The binder covers a patch of the Acidobacteriota damage-inducible protein DinB where helices run alongside a pair of strands. The surface mixes nonpolar side chains with charged ones, arginines among them. Because the structures and binding effects here are all model predictions, experiments might show something different.

Target sequence: MPLADAIIAELEREGKSTARILERVPREKFAWKPHEKSMSLGQLAWHIANLPSAALRMLRDGRVEVGKARPAANPDETQDLVEVFHRNLETLKSALLETSDAALMERFSFTRDGEPLTSFPKLGMLRTVLLNHSYHHRGQLTVYLRLLDIPVPAMYGRSADESAFDR

The starting design is an 88-residue helical minibinder: SDEEEKAFYSWLIAQMPTLHQSFVMEVVYKVEEGKYDEKDVEKEFKDQKKQYKRLISKTDDEDEIEQLNDLIKLLKKSKKLVLKYMNQ

Modelled complex:
């Protein structure tokens, strides 16, 4: 069984949860920040929505220059947040369907001035830069929603607003 | 800036336990494909140790240094397991 199949299954399962919380993000609150040093709600939500697109570029390129690794976080007011997330996710899943075990074991590098700082398998890049990173920011987003008095969907279990069985 | 570079290295160091597992998986995969013999395994583990040592030189944080030293110890154990697997 291809290694990519397990990643695709995780993306499908976790993608449903991520879409549910992104659906709760009100466009009129995109500029709101919990603190002056924090990302705004819109920046955080669009960062999450664009992580699959950034991961796909890293998968294809096999490298990224430090300081240019961040996906765009600025809201794109010409597009719907949830639709963009679904499109980015499906594009990544389609690419992974065509990605061999050998390709996942090829090295990804962070570079500085064109020189590798560190190298590790693309499989490790997907786990750290995409999957773990998405869950981190999704957790932050639940706190943003709570602070804005927006109902928080169940994630890995119930929330104060939603039972795990009411999904 | 120096603060941004330090933050990047701290983040990267925090990922190393997870990336260690992917490194071992890569080595096992290439052994199974017939691409690595024992000399290749020895070289790859030596090169990985160099990466951890390089990261040690990028931090003054005692907890980060201890983590990286623990990963260097884990490399020895991981290598022994791979070599044992190859000789079965």
């Amino acid at each position: 069984m291809p290694l990519a199949d397990a990643i695709i299954a995780e993306l499908e399962r976790e993608g449903k949860s991520t879409a549910r919380i992104l659906e709760r993000v009100p466009r009129e609150k995109f500029a709101w920040k919990p603190h002056e040093k924090s990302m705004s709600l819109g920046q955080l939500a669009w960062h999450i929505a664009n992580l699959p697109s950034a991961a796909l570029r890293m998968l294809r390129d096999g490298r990224v220059e430090v300081g240019k690794a961040r996906p765009a976080a600025n809201p794109d007011e010409t597009q719907d947040l949830v639709e963009v997330f679904h499109r980015n996710l499906e594009t990544l899943k389609s690419a992974l369907l065509e990605t061999s075990d050998a390709a996942l074991m090829e090295r990804f590098s962070f570079t500085r001035d064109g020189e590798p700082l560190t190298s590790f398998p693309k499989l490790g890049m997907l786990r750290t830069v995409l999957l773990n990173h998405s869950y981190h920011h999704r957790g932050q987003l639940t706190v943003y929603l709570r602070l804005l008095d927006i109902p928080v969907p169940a994630m890995y279990g119930r929330s104060a607003d939603e039972s795990a069985f009411d999904r | 800036s120096d603060e941004e570079e330090k933050a990047f290295y701290s983040w990267l160091i925090a990922q190393m336990p997870t990336l260690h597992q992917s490194f071992v998986m890569e080595v096992v995969y290439k052994v199974e494909e017939g691409k690595y013999d024992e000399k290749d395994v020895e070289k790859e583990f030596k090169d990985q140790k160099k990466q951890y040592k390089r990261l040690i030189s990028k931090t003054d944080d005692e907890d980060e240094i201890e983590q990286l030293n623990d990963l260097i110890k884990l490399l020895k154990k991981s290598k022994k397991l791979v070599l044992k697997y190859m000789n079965q």

Its first helix supplies most of the contacts, and its second adds polar ones. Each new design is built on the working design, the best so far, and compared with it.

F8M replaces the binder's Phe8, which sits early in helix 1 against the target's Val66 and Phe110. The predicted effect on target engagement is a large reduction. The variant has no reliable pose, so its contacts cannot be read. A flat, rigid ring may fit this nonpolar spot in a way that flexible methionine does not. Phe8 stays.

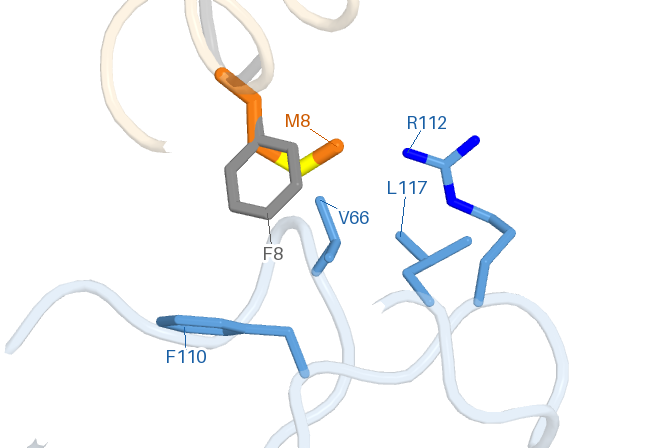
F8M overlaid on the earlier pose near target Val66, Phe110, Arg112 and Leu117, with the old side chain gray, the new one orange and target residues blue. Only one of the repeated predictions is pictured each time, with dashes for its possible hydrogen bonds; the text counts only contacts that most of the models share.

L12M changes the leucine one turn along, which rests on the target's Phe110 and Thr118. The modelled interaction suffers badly, and again the binder finds no convincing placement. Leucine's branched shape may matter in this particular background, but no contacts are available to explain so large a response to so mild a substitution. The edit is dropped.

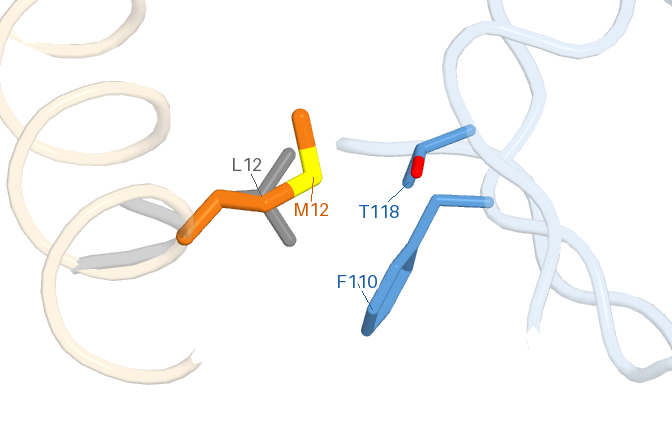
L12M overlaid on the earlier pose beside target Phe110 and Thr118.

Y29E acts at the far end of helix 1, where the binder's Tyr29 lies across target Asp101, Ala102 and Met105 and hydrogen bonds to the Ala102 backbone. Per the model, it probably lowers affinity sharply. No dependable pose emerges. Glutamate gives up the ring's broad surface and would bring a negative charge near Asp101, and either could account for the loss. Tyr29 is retained.

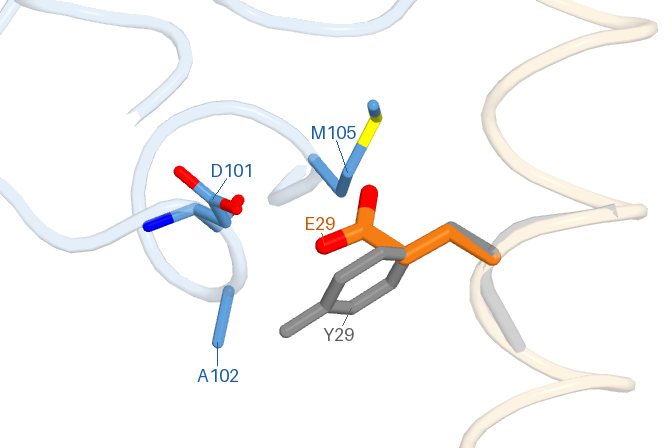
Y29E overlaid on the earlier pose among target Asp101, Ala102 and Met105.

K58L replaces a helix 2 lysine that has no lasting contact with the target. Predicted engagement improves greatly. Leu58 now sits against target Leu117, and the binder's Tyr9 also reaches Leu117 while hydrogen bonding to target Arg112. Elsewhere, binder Lys30 comes close to the like charge of target Arg107. A nonpolar side chain probably suits the surroundings of Leu117 and Arg112 better than a positive one does. K58L enters the working design.

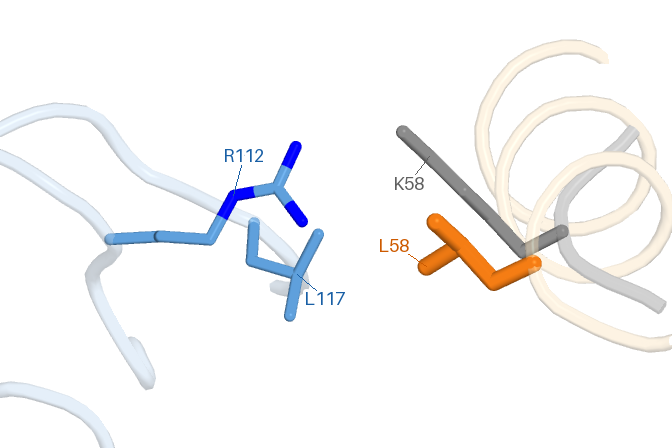
K58L with target Arg112 and Leu117.

E26Q neutralizes the binder's Glu26, which touches target Met105, Arg107 and Pro121 from helix 1 and forms a salt bridge with the arginine. The computed interaction suffers. Gln26 keeps the Pro121 contact and hydrogen bonds to Arg107 and the Met105 backbone. In helix 2, binder Leu55 picks up target Thr118 as binder Gln51 loses its hydrogen bond to that residue, and Lys30 no longer sits near Arg107. In this setting the new hydrogen bonds apparently do not repay the lost charge pair. The working design is unchanged.

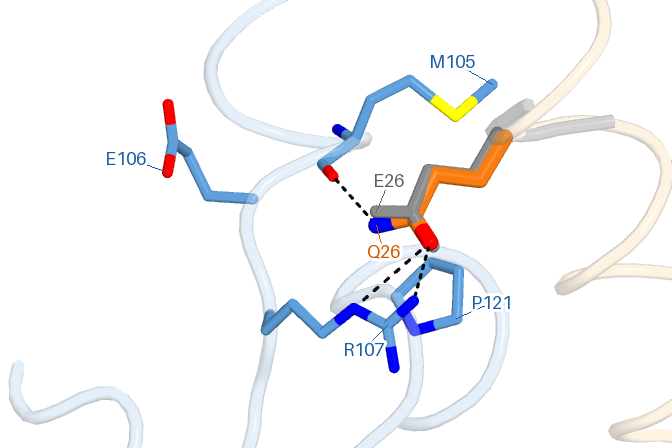
E26Q with target Met105, Glu106, Arg107 and Pro121.

H20Q+E26Q+K30Y+Q48W combines that substitution with three others. The binder's His20 in helix 1 and Gln48 in helix 2 have no regular target partners, Glu26 has its salt bridge, and Lys30 lies near target Arg107. The model suggests that the combination raises affinity. Trp48 settles against target Phe120, Tyr30 grazes Met105 and Glu106, and Gln26 contacts Met105 and Pro121 with a hydrogen bond to the Met105 backbone. Gln20 stays out of the interface, while binder Thr18 gains target Arg127. Added aromatic packing and the removal of a positive charge near Arg107 are both plausible contributors, but no single edit can be credited. All four are carried forward, including one that scored as a setback alone.

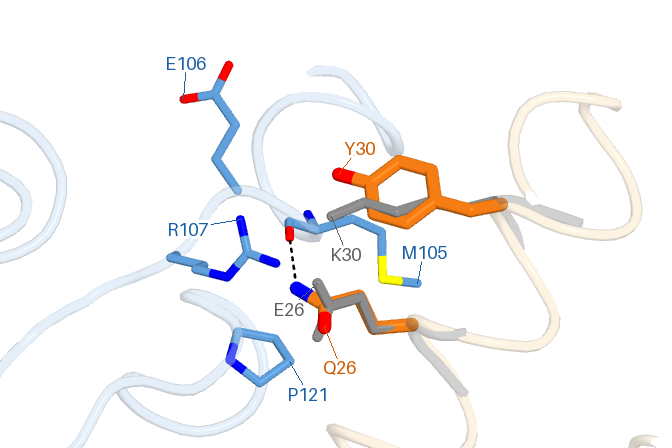
The E26Q and K30Y edits with target Met105, Glu106, Arg107 and Pro121.

Y9F removes the hydroxyl from the binder's Tyr9, which hydrogen bonds to target Arg112 and leans on Leu117. Predicted engagement is comparable to that of the working design. Phe9 lies against both target residues, so the ring seems sufficient without the hydrogen bond. With nothing gained, Tyr9 stays.

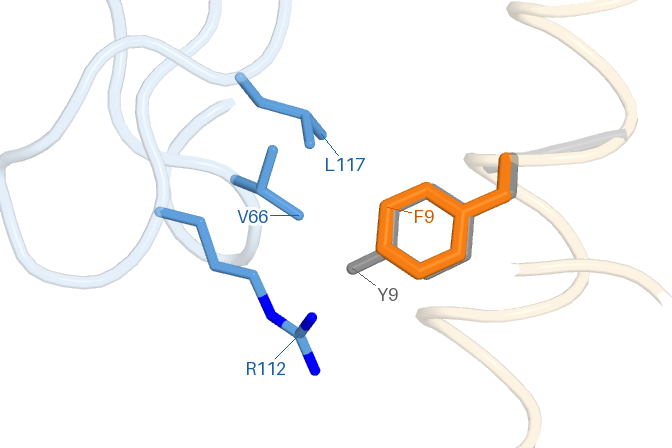
Y9F with target Val66, Arg112 and Leu117.

S78D puts a negative charge in helix 3, at a binder serine with no sustained target contact. The modelled interaction benefits. Asp78 makes no steady contact either, although the binder's Met25 moves from target Met105 to Leu123. The contacts do not explain the gain, which may be an indirect effect of the binder's own lysine-rich third helix accommodating an acid. S78D joins the working design.

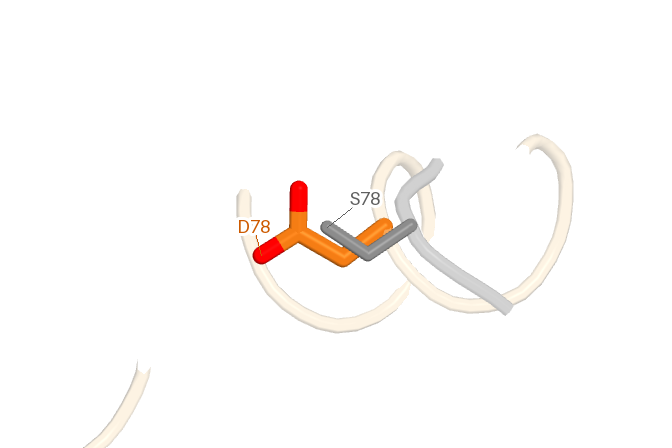
S78D, with no target residue near enough to be drawn.

S22T+F23I+Y30W+L55E alters both contacting helices. The binder's Ser22 rests on target Pro121, Phe23 brushes Arg107 and Pro121, Tyr30 brushes Met105 and Glu106, and Leu55 lies on Thr118. Per the model, affinity probably falls steeply. Thr22 reaches Pro121 and Gly124, Ile23 meets Pro121, and Trp30 covers Ala102 and Met105. However, Glu55 hardly reaches Thr118, and binder Arg54 loses its packing against target Leu117. Weaker contact between helix 2 and the strand may outweigh the additions on helix 1, though the edits cannot be separated. None is kept.

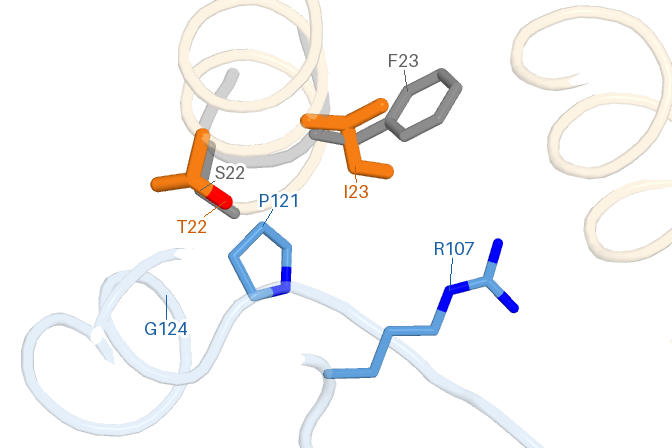
The S22T and F23I edits with target Arg107, Pro121 and Gly124.

E44M replaces the helix 2 glutamate that forms a salt bridge with target Arg107. The predicted effect on engagement is a large drop. Met44 finds no stable partner, the pose shifts, and the binder's Arg54, Leu55 and Leu58 lose their packing on target Leu117 and Thr118. The charge pair probably helps hold the whole of helix 2 in register, perhaps especially now that binder position 26 is neutral. Glu44 stays.

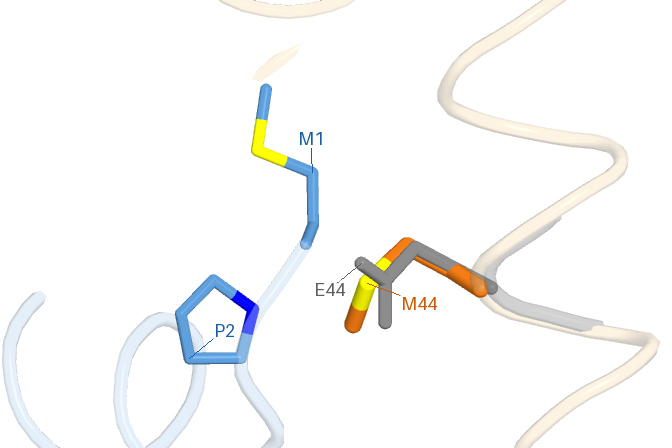
E44M, with the old binder overlaid on the new pose and target Met1 and Pro2 drawn.

L19V+F23D+Q26M+Q51W edits the middle of the interface. The binder's Leu19 fits among target Phe120, Gly124 and Thr128, and Phe23 skims Arg107 and Pro121. Gln26 contacts Met105, Arg107 and Pro121, hydrogen bonding to the first two, while Gln51 touches Thr118 and bonds to the Ser119 backbone. The computed interaction suffers severely, and no trustworthy pose remains. Shortening the central leucine, charging position 23 or putting a bulky ring against the strand could each be responsible. The set is discarded.

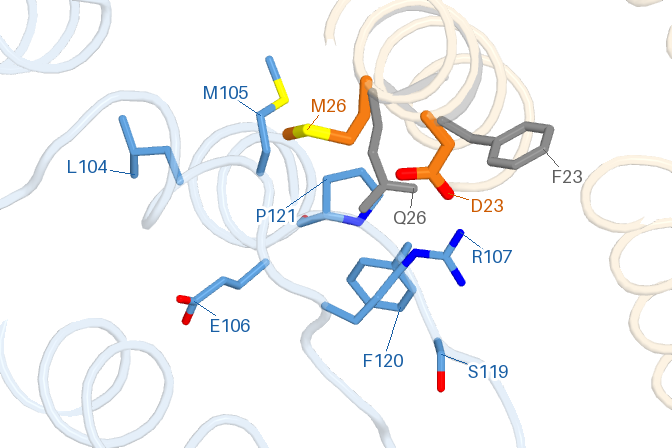
The Q26M and F23D edits overlaid on the earlier pose near target Met105, Arg107, Phe120 and Pro121.

Y9F returns, now with Asp78 present, and the binder's Tyr9 again starts out bonded to target Arg112 and touching Leu117. The model indicates that affinity probably does not change. Phe9 contacts both residues as before, which supports the reading that the hydroxyl is optional. The working design keeps its tyrosine.

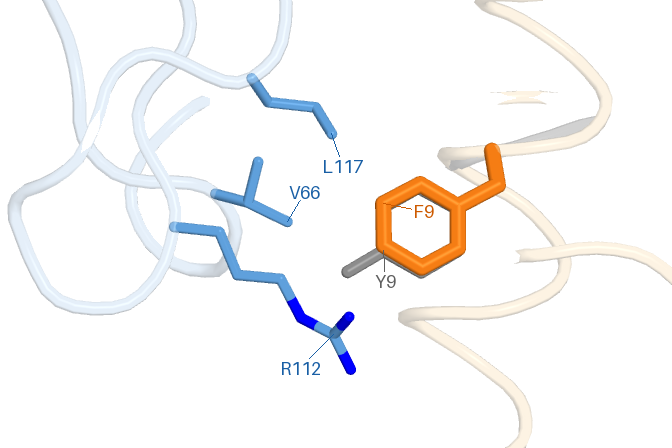
Y9F beside target Val66, Arg112 and Leu117.

L58V shortens the binder leucine that rests on target Leu117. Predicted engagement is about level with the working design. Val58 gives up Leu117 and only grazes target Arg112. This suggests that the earlier gain at this position owes more to removing lysine than to leucine's particular contact. Leu58 is retained.

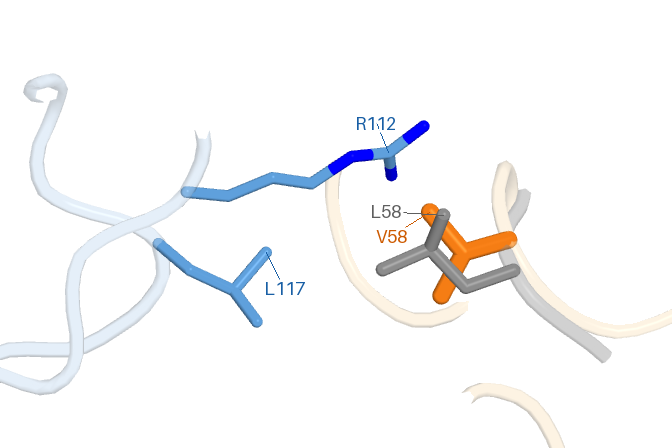
L58V with target Arg112 and Leu117.

W11F+L12M+Q15E+Q26M runs along helix 1. The binder's Trp11 lies on target Phe110 and Val129, Leu12 on Phe110 and Thr118, and Gln15 on Thr128, while Gln26 has its hydrogen bonds to Arg107 and the Met105 backbone. The modelled interaction is essentially unaffected. Phe11 makes only a glancing contact with target His133, but Met12 keeps both of leucine's partners and adds Phe120. Glu15 stays on Thr128, Met26 touches Met105 and Pro121, and binder Tyr30 closes on Met105. Gains and losses may cancel. Methionine at position 12, so costly in the starting design, is tolerated here, whether because of its companions or the edits already adopted. The working design stands.

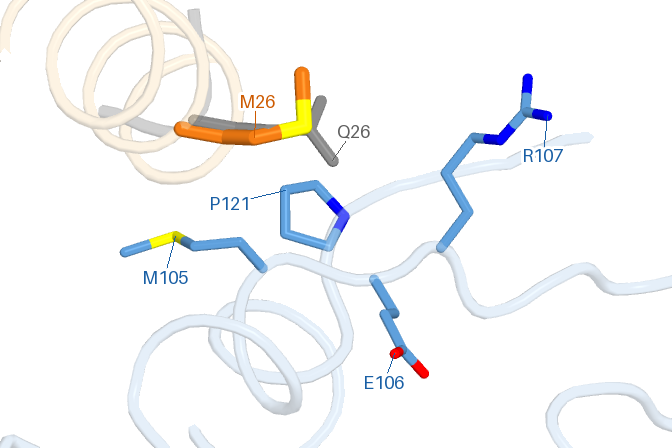
The Q26M edit with target Met105, Glu106, Arg107 and Pro121.

E44D shortens the binder's acidic partner for target Arg107 by one methylene. Per the model, it probably leaves affinity where it was. Asp44 still forms the salt bridge. Read beside the methionine variant, this suggests that charge matters more than length here. Glu44 remains.

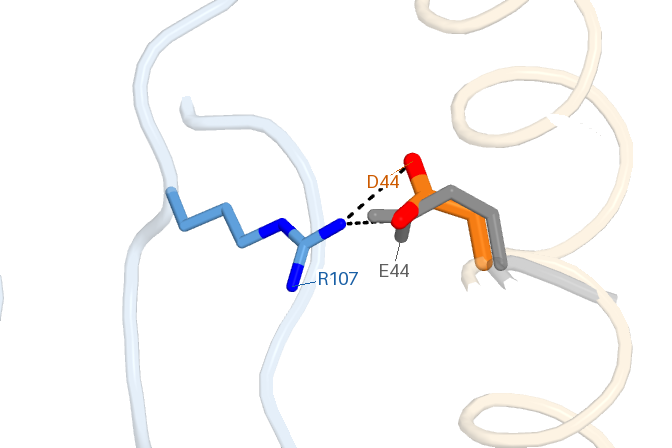
E44D with target Arg107.

Q26W places a large ring where the binder's Gln26 meets target Met105, Arg107 and Pro121 and hydrogen bonds to the first two. Predicted engagement is much reduced. Trp26 still touches all three and keeps the bond to the Met105 backbone, but loses the one to Arg107. Its binder neighbours also lose ground, with Met25 leaving target Leu123 and Tyr29 leaving Asp101 and Ala102. Since methionine lacked the Arg107 bond in a design that held level, bulk is the likelier cause, with the ring pushing this end of the helix away. The edit is not adopted.

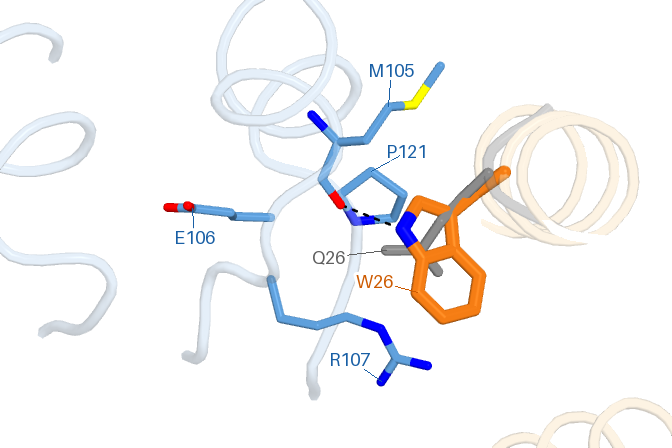
Q26W with target Met105, Glu106, Arg107 and Pro121.

The best design overall is H20Q+E26Q+K30Y+Q48W+K58L+S78D. It is predicted to bind far better than the starting design, and its interface is modelled with confidence.

Final sequence: SDEEEKAFYSWLIAQMPTLQQSFVMQVVYYVEEGKYDEKDVEKEFKDWKKQYKRLISLTDDEDEIEQLNDLIKLLKKDKKLVLKYMNQ

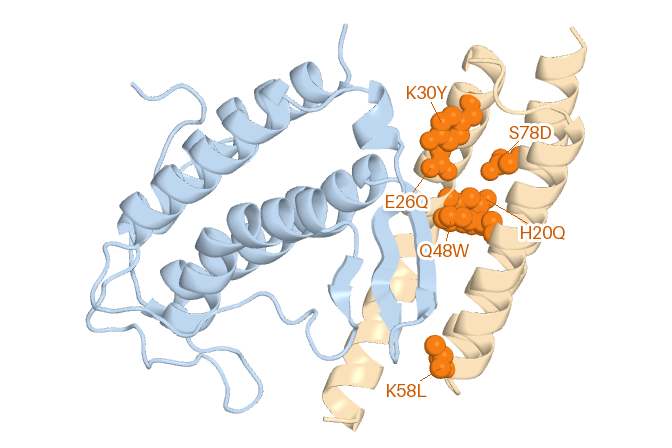
The whole final complex, with the target pale blue, the binder pale orange and side chains that differ from the start shown as orange spheres.

Against this target, the predictions favor a first helix with an aromatic ring near each end: Phe8 against target Val66 and Phe110, and Tyr29 across target Asp101, Ala102 and Met105. Between them, the binder's Trp11, Leu12 and Leu19 cover the nonpolar surface around target Phe110 and Phe120, although Trp11 and Leu12 prove replaceable in combination. Binder position 9 takes either tyrosine or phenylalanine beside target Arg112 and Leu117. Position 26 suits a slender side chain, with glutamate preferred to glutamine in the one direct comparison.

On the second helix, the predictions favor an acid of either length at position 44 to pair with target Arg107, and leucine or valine at position 58. The binder's Gln51, Arg54 and Leu55 follow the target strand from Leu117 to Ser119. Trp48 against target Phe120 and Tyr30 in place of lysine are supported only as part of a group, and Asp78 helps in the model without touching the target. The choices to avoid are methionine at binder positions 8 and 44, glutamate at 29, tryptophan at 26 and lysine at 58, while methionine at 12 is a risk that depends on the surrounding sequence.